Designing a minibinder against PTRHD1

A phenylalanine on a helix near the N-terminus was the most distinctive residue of this site, a large aromatic ring in a stretch rich in alanine, valine and glycine. It belonged to the target, the putative peptidyl-tRNA hydrolase PTRHD1.

Target sequence: MHRGVGPAFRVVRKMAASGAEPQVLVQYLVLRKDLSQAPFSWPAGALVAQACHAATAALHTHRDHPHTAAYLQELGRMRKVVLEAPDETTLKELAETLQQKNIDHMLWLEQPENIATCIALRPYPKEEVGQYLKKFRLFK

Starting binder, a helical protein of 91 residues: LQELYEETLEDINQYIANVQAYANRHPDIAEEDLAFMLNQFEIALEMAAREFEEYREYYSEEELEEIRAMMSELLDLYREKKQRLLERHRQ

Modelled complex:
Amino acid sequence: MHRGVGPAFRVVRKMAASGAEPQVLVQYLVLRKDLSQAPFSWPAGALVAQACHAATAALHTHRDHPHTAAYLQELGRMRKVVLEAPDETTLKELAETLQQKNIDHMLWLEQPENIATCIALRPYPKEEVGQYLKKFRLFK
Amino acid sequence: LQELYEETLEDINQYIANVQAYANRHPDIAEEDLAFMLNQFEIALEMAAREFEEYREYYSEEELEEIRAMMSELLDLYREKKQRLLERHRQ
């Protein structure tokens, strides 16, 4: 017997309860900065590809979530924020935290190197995930 | 089942009231931005309605018919309230 409602109903209930403010949906990414620096020295295009991989995978994996559907409903209004992590260890620690907190994300593993390069969350209201990301600065 | 209907109707009415209150505080808001807020909730309702089809093995045929009719009615009601709100905004 189905005991409760699925994720879409939970979004309905939450939206009704949260008040009348427009929800800004953002897809956050966390990209390794050290890949751009010695000794890796990856070109900018390779780093951009990592972010694109992670973002695409997160959107596809979570395409049935109402936030992802709403985010994609108006393609000209999509918002992404790219933050930087200093190294692979920091990125993996973030992935563990997001997993423990049940925050939907993709950790991109690049082949053939088999290294973690980028995390992308699915689209979230900015307020729901900001606490887990505030120690990371914009990627520069 | 009746409890789900009533709770969802309350959610609809509350969300519409919230958006109307927001529009009253921001009379210069673009219609497109207001529609975006209203469409987010509509998408969530549409997906919630579809979720029951994934779990049809867990319901009797009678329960499924009631759920379908209920969700269709609620969705139509929301769309009517959405359109009325948008029309009022244009005035």
């Amino acid at each position: 017997m189905h005991r409760g409602v699925g994720p879409a109903f939970r979004v309905v209930r939450k939206m009704a309860a949260s008040g009348a403010e427009p929800q800004v949906l953002v897809q956050y990414l966390v990209l390794r900065k050290d890949l751009s620096q010695a000794p890796f020295s990856w070109p900018a295009g390779a780093l951009v590809a990592q972010a694109c991989h992670a973002a695409t995978a997160a959107l596809h994996t979570h395409r049935d979530h109402p936030h992802t559907a709403a985010y994609l409903q108006e393609l000209g209004r999509m918002r992404k924020v790219v933050l930087e992590a200093p190294d692979e260890t920091t990125l993996k620690e973030l992935a563990e935290t997001l997993q423990q907190k049940n925050i939907d994300h993709m950790l991109w593993l690049e082949q053939p190197e088999n290294i973690a390069t980028c995390i992308a969350l699915r689209p979230y209201p900015k307020e729901e995930v900001g606490q887990y990301l505030k120690k990371f600065r914009l990627f520069k | 089942l009746q409890e789900l209907y009533e709770e969802t109707l309350e959610d609809i009415n509350q969300y519409i009231a919230n958006v109307q209150a927001y529009a009253n505080r921001h009379p210069d808001i673009a219609e497109e931005d207001l529609a975006f807020m209203l469409n987010q909730f509509e998408i969530a309702l549409e997906m919630a309605a579809r979720e029951f089809e994934e779990y049809r093995e867990y319901y009797s045929e009678e329960e499924l018919e009631e759920i379908r009719a209920m969700m269709s009615e609620l969705l139509d009601l929301y769309r009517e309230k959405k359109q009325r709100l948008l029309e009022r905004h244009r005035q």

Every structure and binding outcome here came from prediction, and none was measured.

At the start, the binder's L4, A48, F52 and M71 surrounded that ring, the target's F9. The binder's first helix ran along the target from F9 to P22, with E7 and D11 forming salt bridges to the target's R13. Its second helix covered the target's V12 and M15 and reached across to D64 through Q73. Each round made swaps in the parent sequence, the best binder up to that point, and was compared with it.

Round 1 swapped N to S at position 18, F to Y at position 52 and L to F at position 85, and the predicted affinity was essentially unchanged. The binder's S18 hydrogen-bonded to the backbone of the target's A20, where N18 had used A16. Its Y52 still lay against the target's F9, and position 85 stayed clear of the interface. The parent sequence was retained.

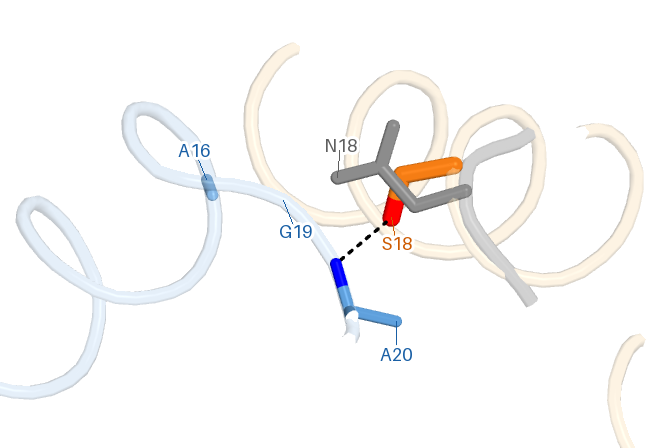
N to S at position 18 near the target's A16, G19 and A20, with the old side chain gray, the new one orange and target residues blue. Each close-up shows one of several predicted models, with close polar atoms joined by dashes; a bond that most other predictions lack is treated as absent in the text.

Round 2 changed M to F at position 47, for a large predicted gain. Both side chains touched the target's D64, H65, P66 and A69, so the difference probably lay in fit: a flat, rigid ring can cover a proline and its neighboring backbone with less loss of freedom than methionine. Elsewhere, the binder's N18 and R25 gained hydrogen bonds to the backbone of the target's G19 and A20, and its F36 reached the target's R77. This became the parent sequence.

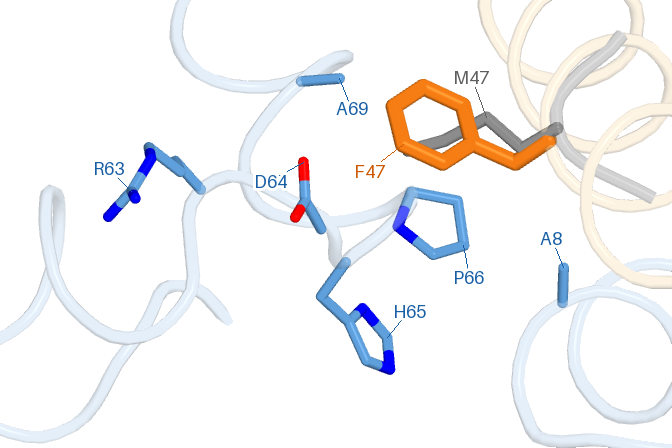
M to F at position 47, with the target's A8, R63, D64, H65, P66 and A69.

Round 3 combined F to W at position 36, N to Q at position 39 and F to E at position 41, and ranked far lower. The binder could no longer be placed reliably. Its F41 had covered the target's V12 and M15, where a carboxylate would be costly to bury, though a bulkier ring beside the target's E74 and R77 may also have hurt. The swaps were discarded.

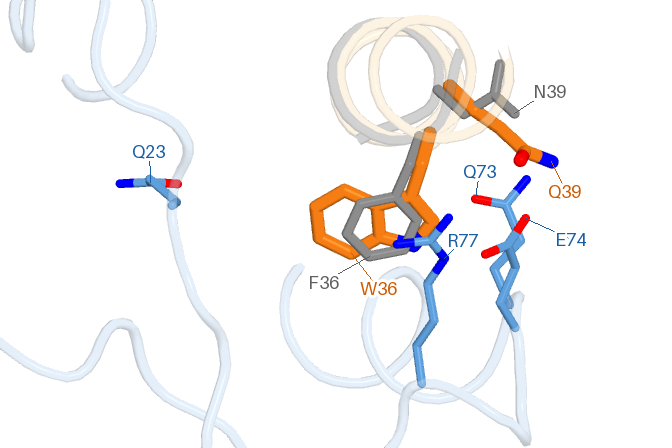
F to W at position 36 and N to Q at position 39, laid onto the parent's pose by the target's Q23, Q73, E74 and R77.

Round 4 made N to S at position 18 on its own and was predicted to bind worse. The binder's N18 had hydrogen-bonded to the backbone of the target's A16 and G19, whereas serine bonded to A20, and the binder's R25 lost its links to the target's A20 and E21. This swap had been part of a neutral set in round 1, so its cost seemed to depend on context. Asparagine stayed.

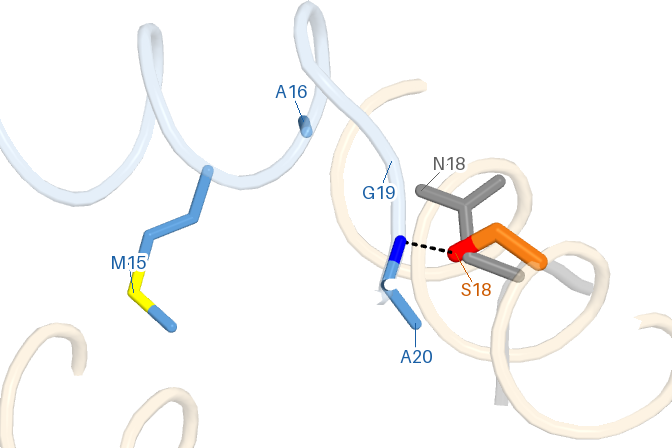
N to S at position 18, with the target's M15, A16, G19 and A20.

Round 5 swapped Y to E at position 22, and the predicted affinity decreased. The binder's tyrosine had rested against the target's A20 and P22, but glutamate kept only A20, and the binder's R25 again let go of the loop. Losing a ring against proline while adding negative charge near the target's E21 probably accounted for it, and tyrosine was kept.

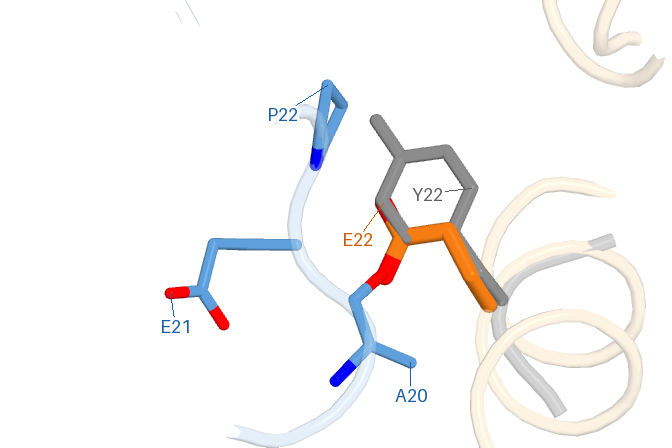
Y to E at position 22, beside the target's A20, E21 and P22.

Round 6, N to D at position 39, was inferior by the score. Either side chain only grazed the target's Q73, and the salt bridge from the binder's R25 to the target's E21 disappeared. The local contacts offered no clear explanation, and the swap was dropped.

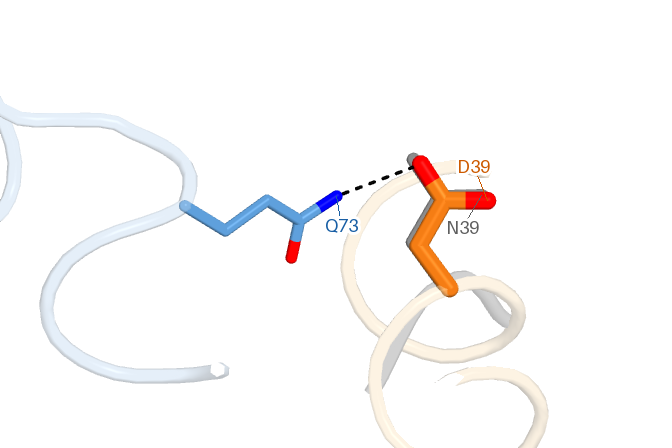
N to D at position 39, near the target's Q73.

Round 7 brought L to V at position 4, D to E at position 11 and F to Y at position 41, and ranked lower. The binder's shorter V4 no longer reached the target's F9. Its E11 kept the salt bridge to the target's R13 but left V12, while Y41 retained the old ring's partners. Thinner nonpolar coverage of the target helix was a plausible cause, and the parent sequence stood.

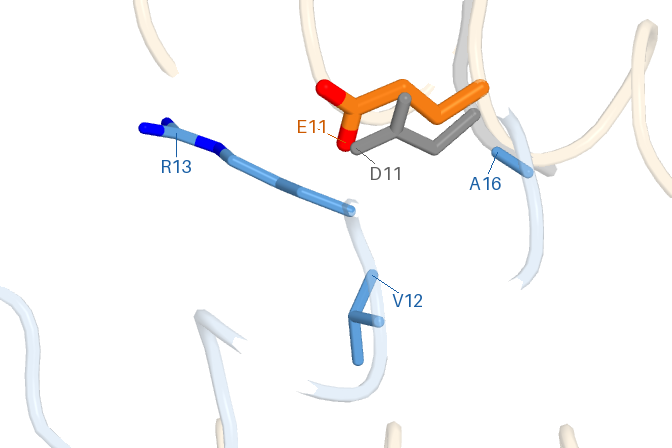
D to E at position 11, with the target's V12, R13 and A16.

Round 8 swapped F to W at position 41, A to F at position 48 and E to V at position 51, giving a large predicted loss. No dependable binding arrangement emerged. The binder's small A48 had sat against the target's A8 and F9, so a ring there may have crowded the helices, as might tryptophan at 41. Valine also could not replace the hydrogen bonds from the binder's E51 to the backbone of the target's G6, A8 and F9. None was kept.

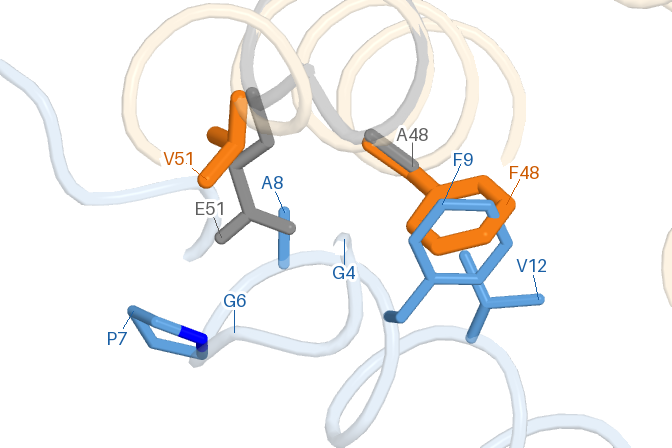
E to V at position 51 and A to F at position 48, laid onto the parent's pose by the target's G4, G6, P7, A8, F9 and V12.

Round 9 changed E to V at position 32, F to L at position 41 and L to V at position 45, and was predicted to bind worse. The binder's V32 met the target's R77, but its F36 lost that contact. Its L41 still touched the target's V12 and M15, while V45 hardly reached V12. Shrinking both side chains may have left that patch loosely covered, and the set was rejected.

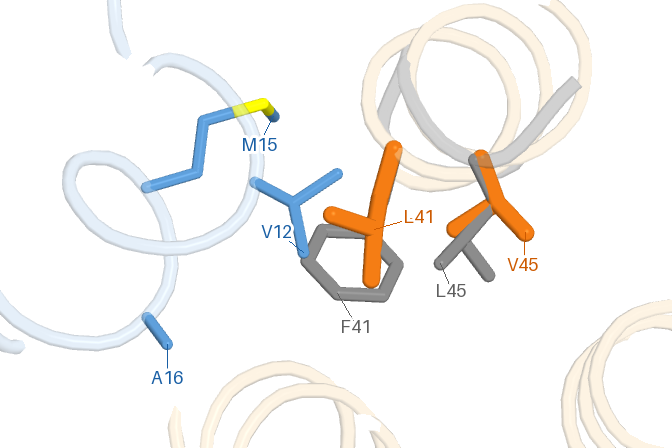
F to L at position 41 and L to V at position 45, with the target's V12, M15 and A16.

In round 10, D to Y at position 11, A to L at position 48 and R to Y at position 50 gave a predicted loss. The binder's Y11 added contact with the target's F9, but the salt bridges to R13 from positions 7 and 11 both vanished. Its L48 kept the target's F9 and lost A8, perhaps being too long for the space, and position 50 made no lasting contact. The parent sequence remained.

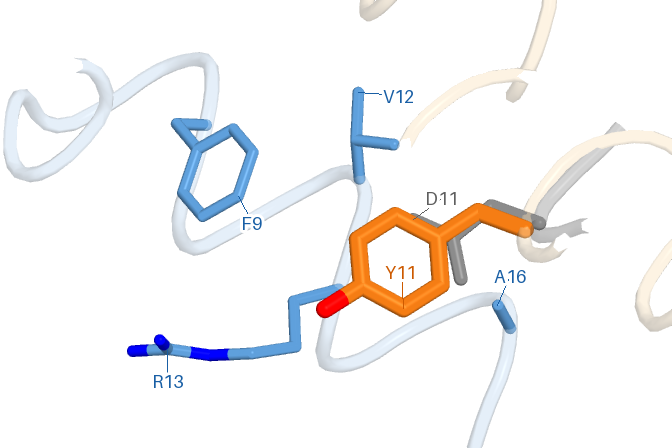
D to Y at position 11, with the target's F9, V12, R13 and A16.

Round 11 swapped D to L at position 11, N to R at position 39 and Q to I at position 40, and the predicted affinity increased greatly. The binder's L11 traded a salt bridge for nonpolar contact spanning the target's F9, V12, R13 and A16, while its E7 still paired with R13. Its R39 hydrogen-bonded to the target's Q73, and I40 settled against the target's M15 and Q23, which glutamine had only brushed. Better burial of nonpolar surface was a likely reason, though no swap could be credited alone. All three were carried forward.

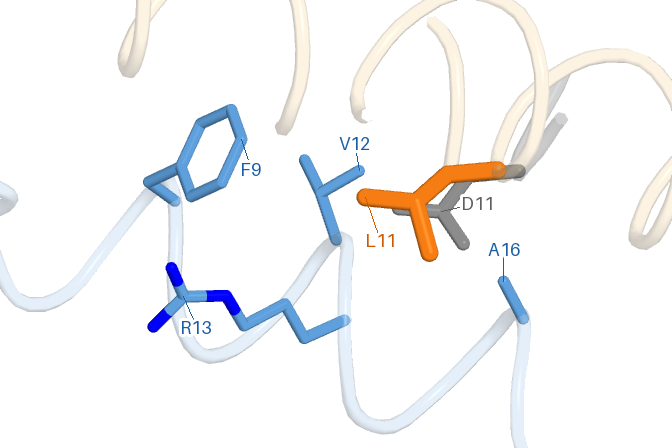
D to L at position 11, with the target's F9, V12, R13 and A16.

Round 12, with E to D at position 7, Q to R at position 14 and N to D at position 18, ranked about level. The binder's D7 fell short of the target's F9 and R13, and its R14 kept contact with the target's A16. Its D18 lost the backbone hydrogen bonds but touched the target's G19 and A20. Those polar links were apparently dispensable here, or their loss was offset. The parent sequence did not change.

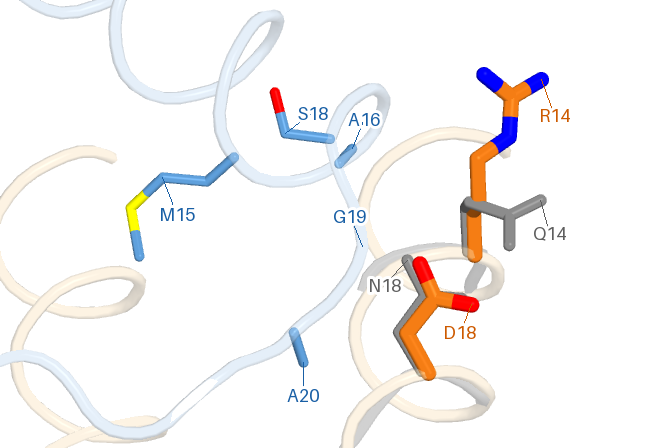
N to D at position 18 and Q to R at position 14, with the target's M15, A16, S18, G19 and A20.

Round 13 swapped R to L at position 39, A to V at position 48 and E to Y at position 51, and was superior by the score. The binder's L39 exchanged a hydrogen bond for packing against the target's Q73 and E74, and its V48 kept both A8 and F9 of the target. Its Y51 lay along the target's H2, G4, V5 and G6 and hydrogen-bonded to the G4 backbone, plausibly because glycines leave the main chain open to a flat ring. The binder's R50 also gained a salt bridge to the target's D64. Together, these swaps made the new parent sequence.

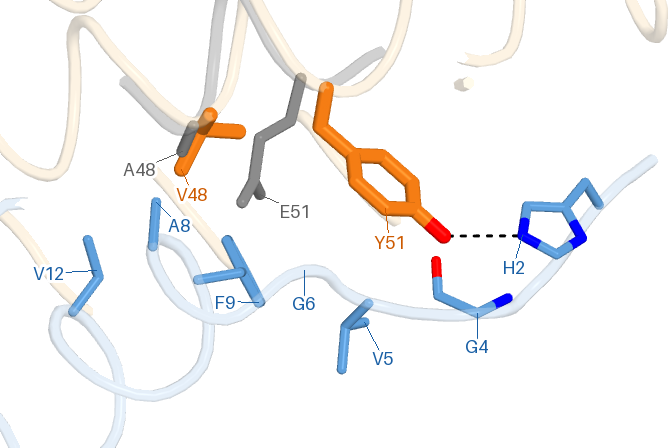
E to Y at position 51 and A to V at position 48, with the target's H2, G4, V5, G6, A8, F9 and V12.

Round 14 made E to L at position 7, Y to T at position 51 and Y to M at position 59, and the predicted affinity decreased. The binder's T51 gave up the target's N-terminal segment entirely, probably the main cost. Its L7 touched the target's F9 but could not pair with R13, its L4 slipped off F9, and position 59 lost a faint contact with the target's H2. These were not adopted.

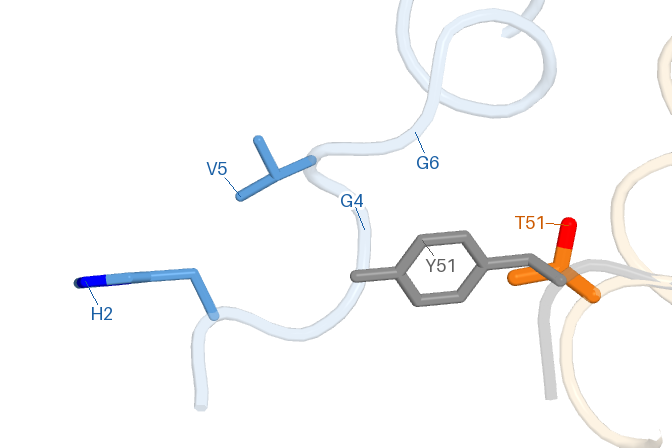
Y to T at position 51, with the target's H2, G4, V5 and G6.

Round 15 combined Y to L at position 22, D to Q at position 33 and Y to D at position 58, and was predicted to bind far worse. The binder's L22 still covered the target's E21 and P22. However, its Q33 turned to the target's P22 and Q23 in place of the salt bridge with R77, which the binder's F36 also left. Its D58 lost the target's H2, and Y51 lost its hydrogen bond. Both ends of the interface seemed to have loosened, and the set was dropped.

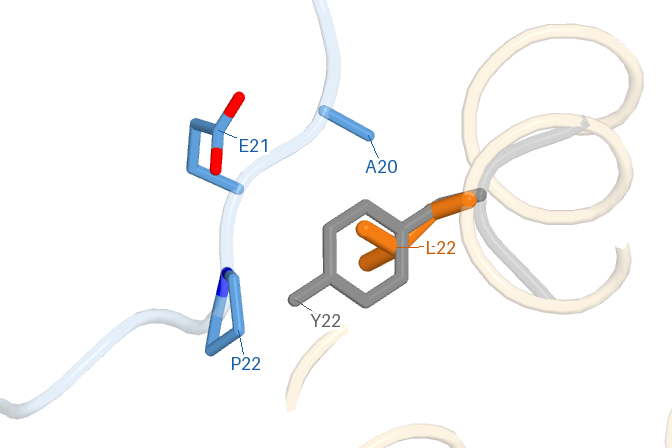
Y to L at position 22, with the target's A20, E21 and P22.

Round 16 swapped M to Y at position 37, A to F at position 44 and F to Q at position 47, and ranked far lower. The prediction yielded no trustworthy complex. The binder's A44 had fitted against the target's V11 and P66, probably with no room for a ring. Glutamine removed the aromatic favored in round 2, and tyrosine at 37 may have disturbed the target's loop from A20 to P22. The parent sequence stayed.

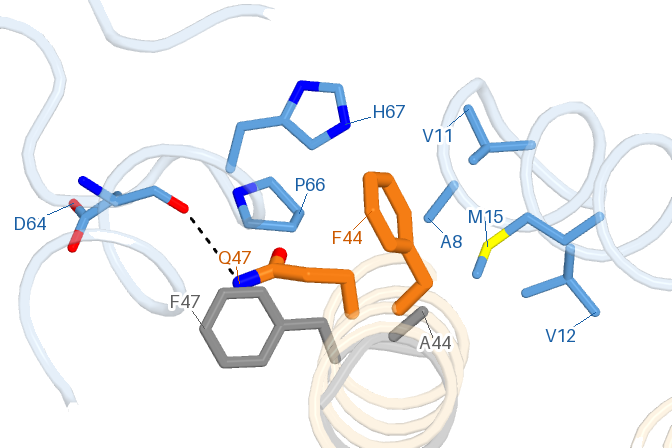
A to F at position 44 and F to Q at position 47, laid onto the parent's pose by the target's A8, V11, V12, M15, D64, P66 and H67.

Round 17 changed F to Q at position 36, for a large predicted loss. The binder's ring had spanned the target's L25, A70, E74 and R77. Glutamine offered only a hydrogen bond to R77, and the binder's I40 lost the target's Q23. Even a new salt bridge from the binder's E32 to R77 did not compensate, suggesting that this hollow needed a well-fitted nonpolar group. Phenylalanine was retained.

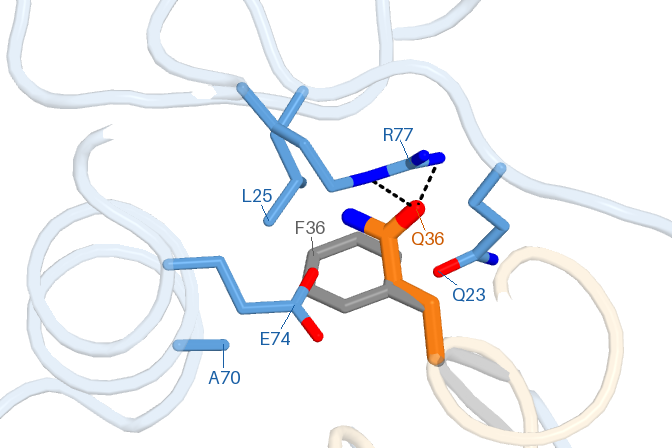
F to Q at position 36, with the target's Q23, L25, A70, E74 and R77.

The best design overall was the one from round 13, which ranked far higher than the start and had a confidently predicted interface. It differed from the start by L11, L39, I40, F47, V48 and Y51.

Final binder: LQELYEETLELINQYIANVQAYANRHPDIAEEDLAFMLLIFEIALEFVARYFEEYREYYSEEELEEIRAMMSELLDLYREKKQRLLERHRQ

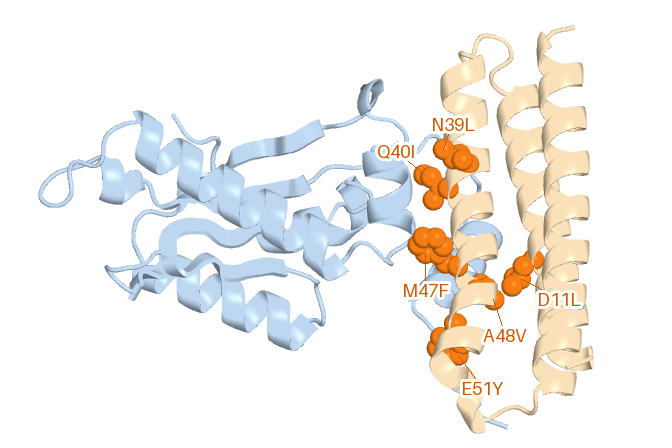
The final complex, with the target pale blue, the binder pale orange and side chains that differ from the start as orange spheres.

The predictions favored a binder that covered this target with closely fitted nonpolar side chains. Single swaps gave the clearest evidence: phenylalanine at binder position 47 over the target's P66, and at 36 between the target's L25 and R77. They also favored Y22 over glutamate beside the target's P22, and N18 over serine at the target's loop backbone.

Grouped swaps pointed, less certainly, to the binder's L4, L11, I40, F41 and L45 along the target helix from F9 to M15, L39 beside the target's Q73, and Y51 against its glycine-rich N-terminus. Small side chains appeared to suit binder positions 44 and 48, alanine at the first and alanine or valine at the second. Salt bridges remained at the rim, including one from the binder's D33 to the target's R77. The predictions argued against putting rings in those tight spots, acids at binder positions 22, 39 or 41, or polar side chains in place of the phenylalanines at 36 and 47.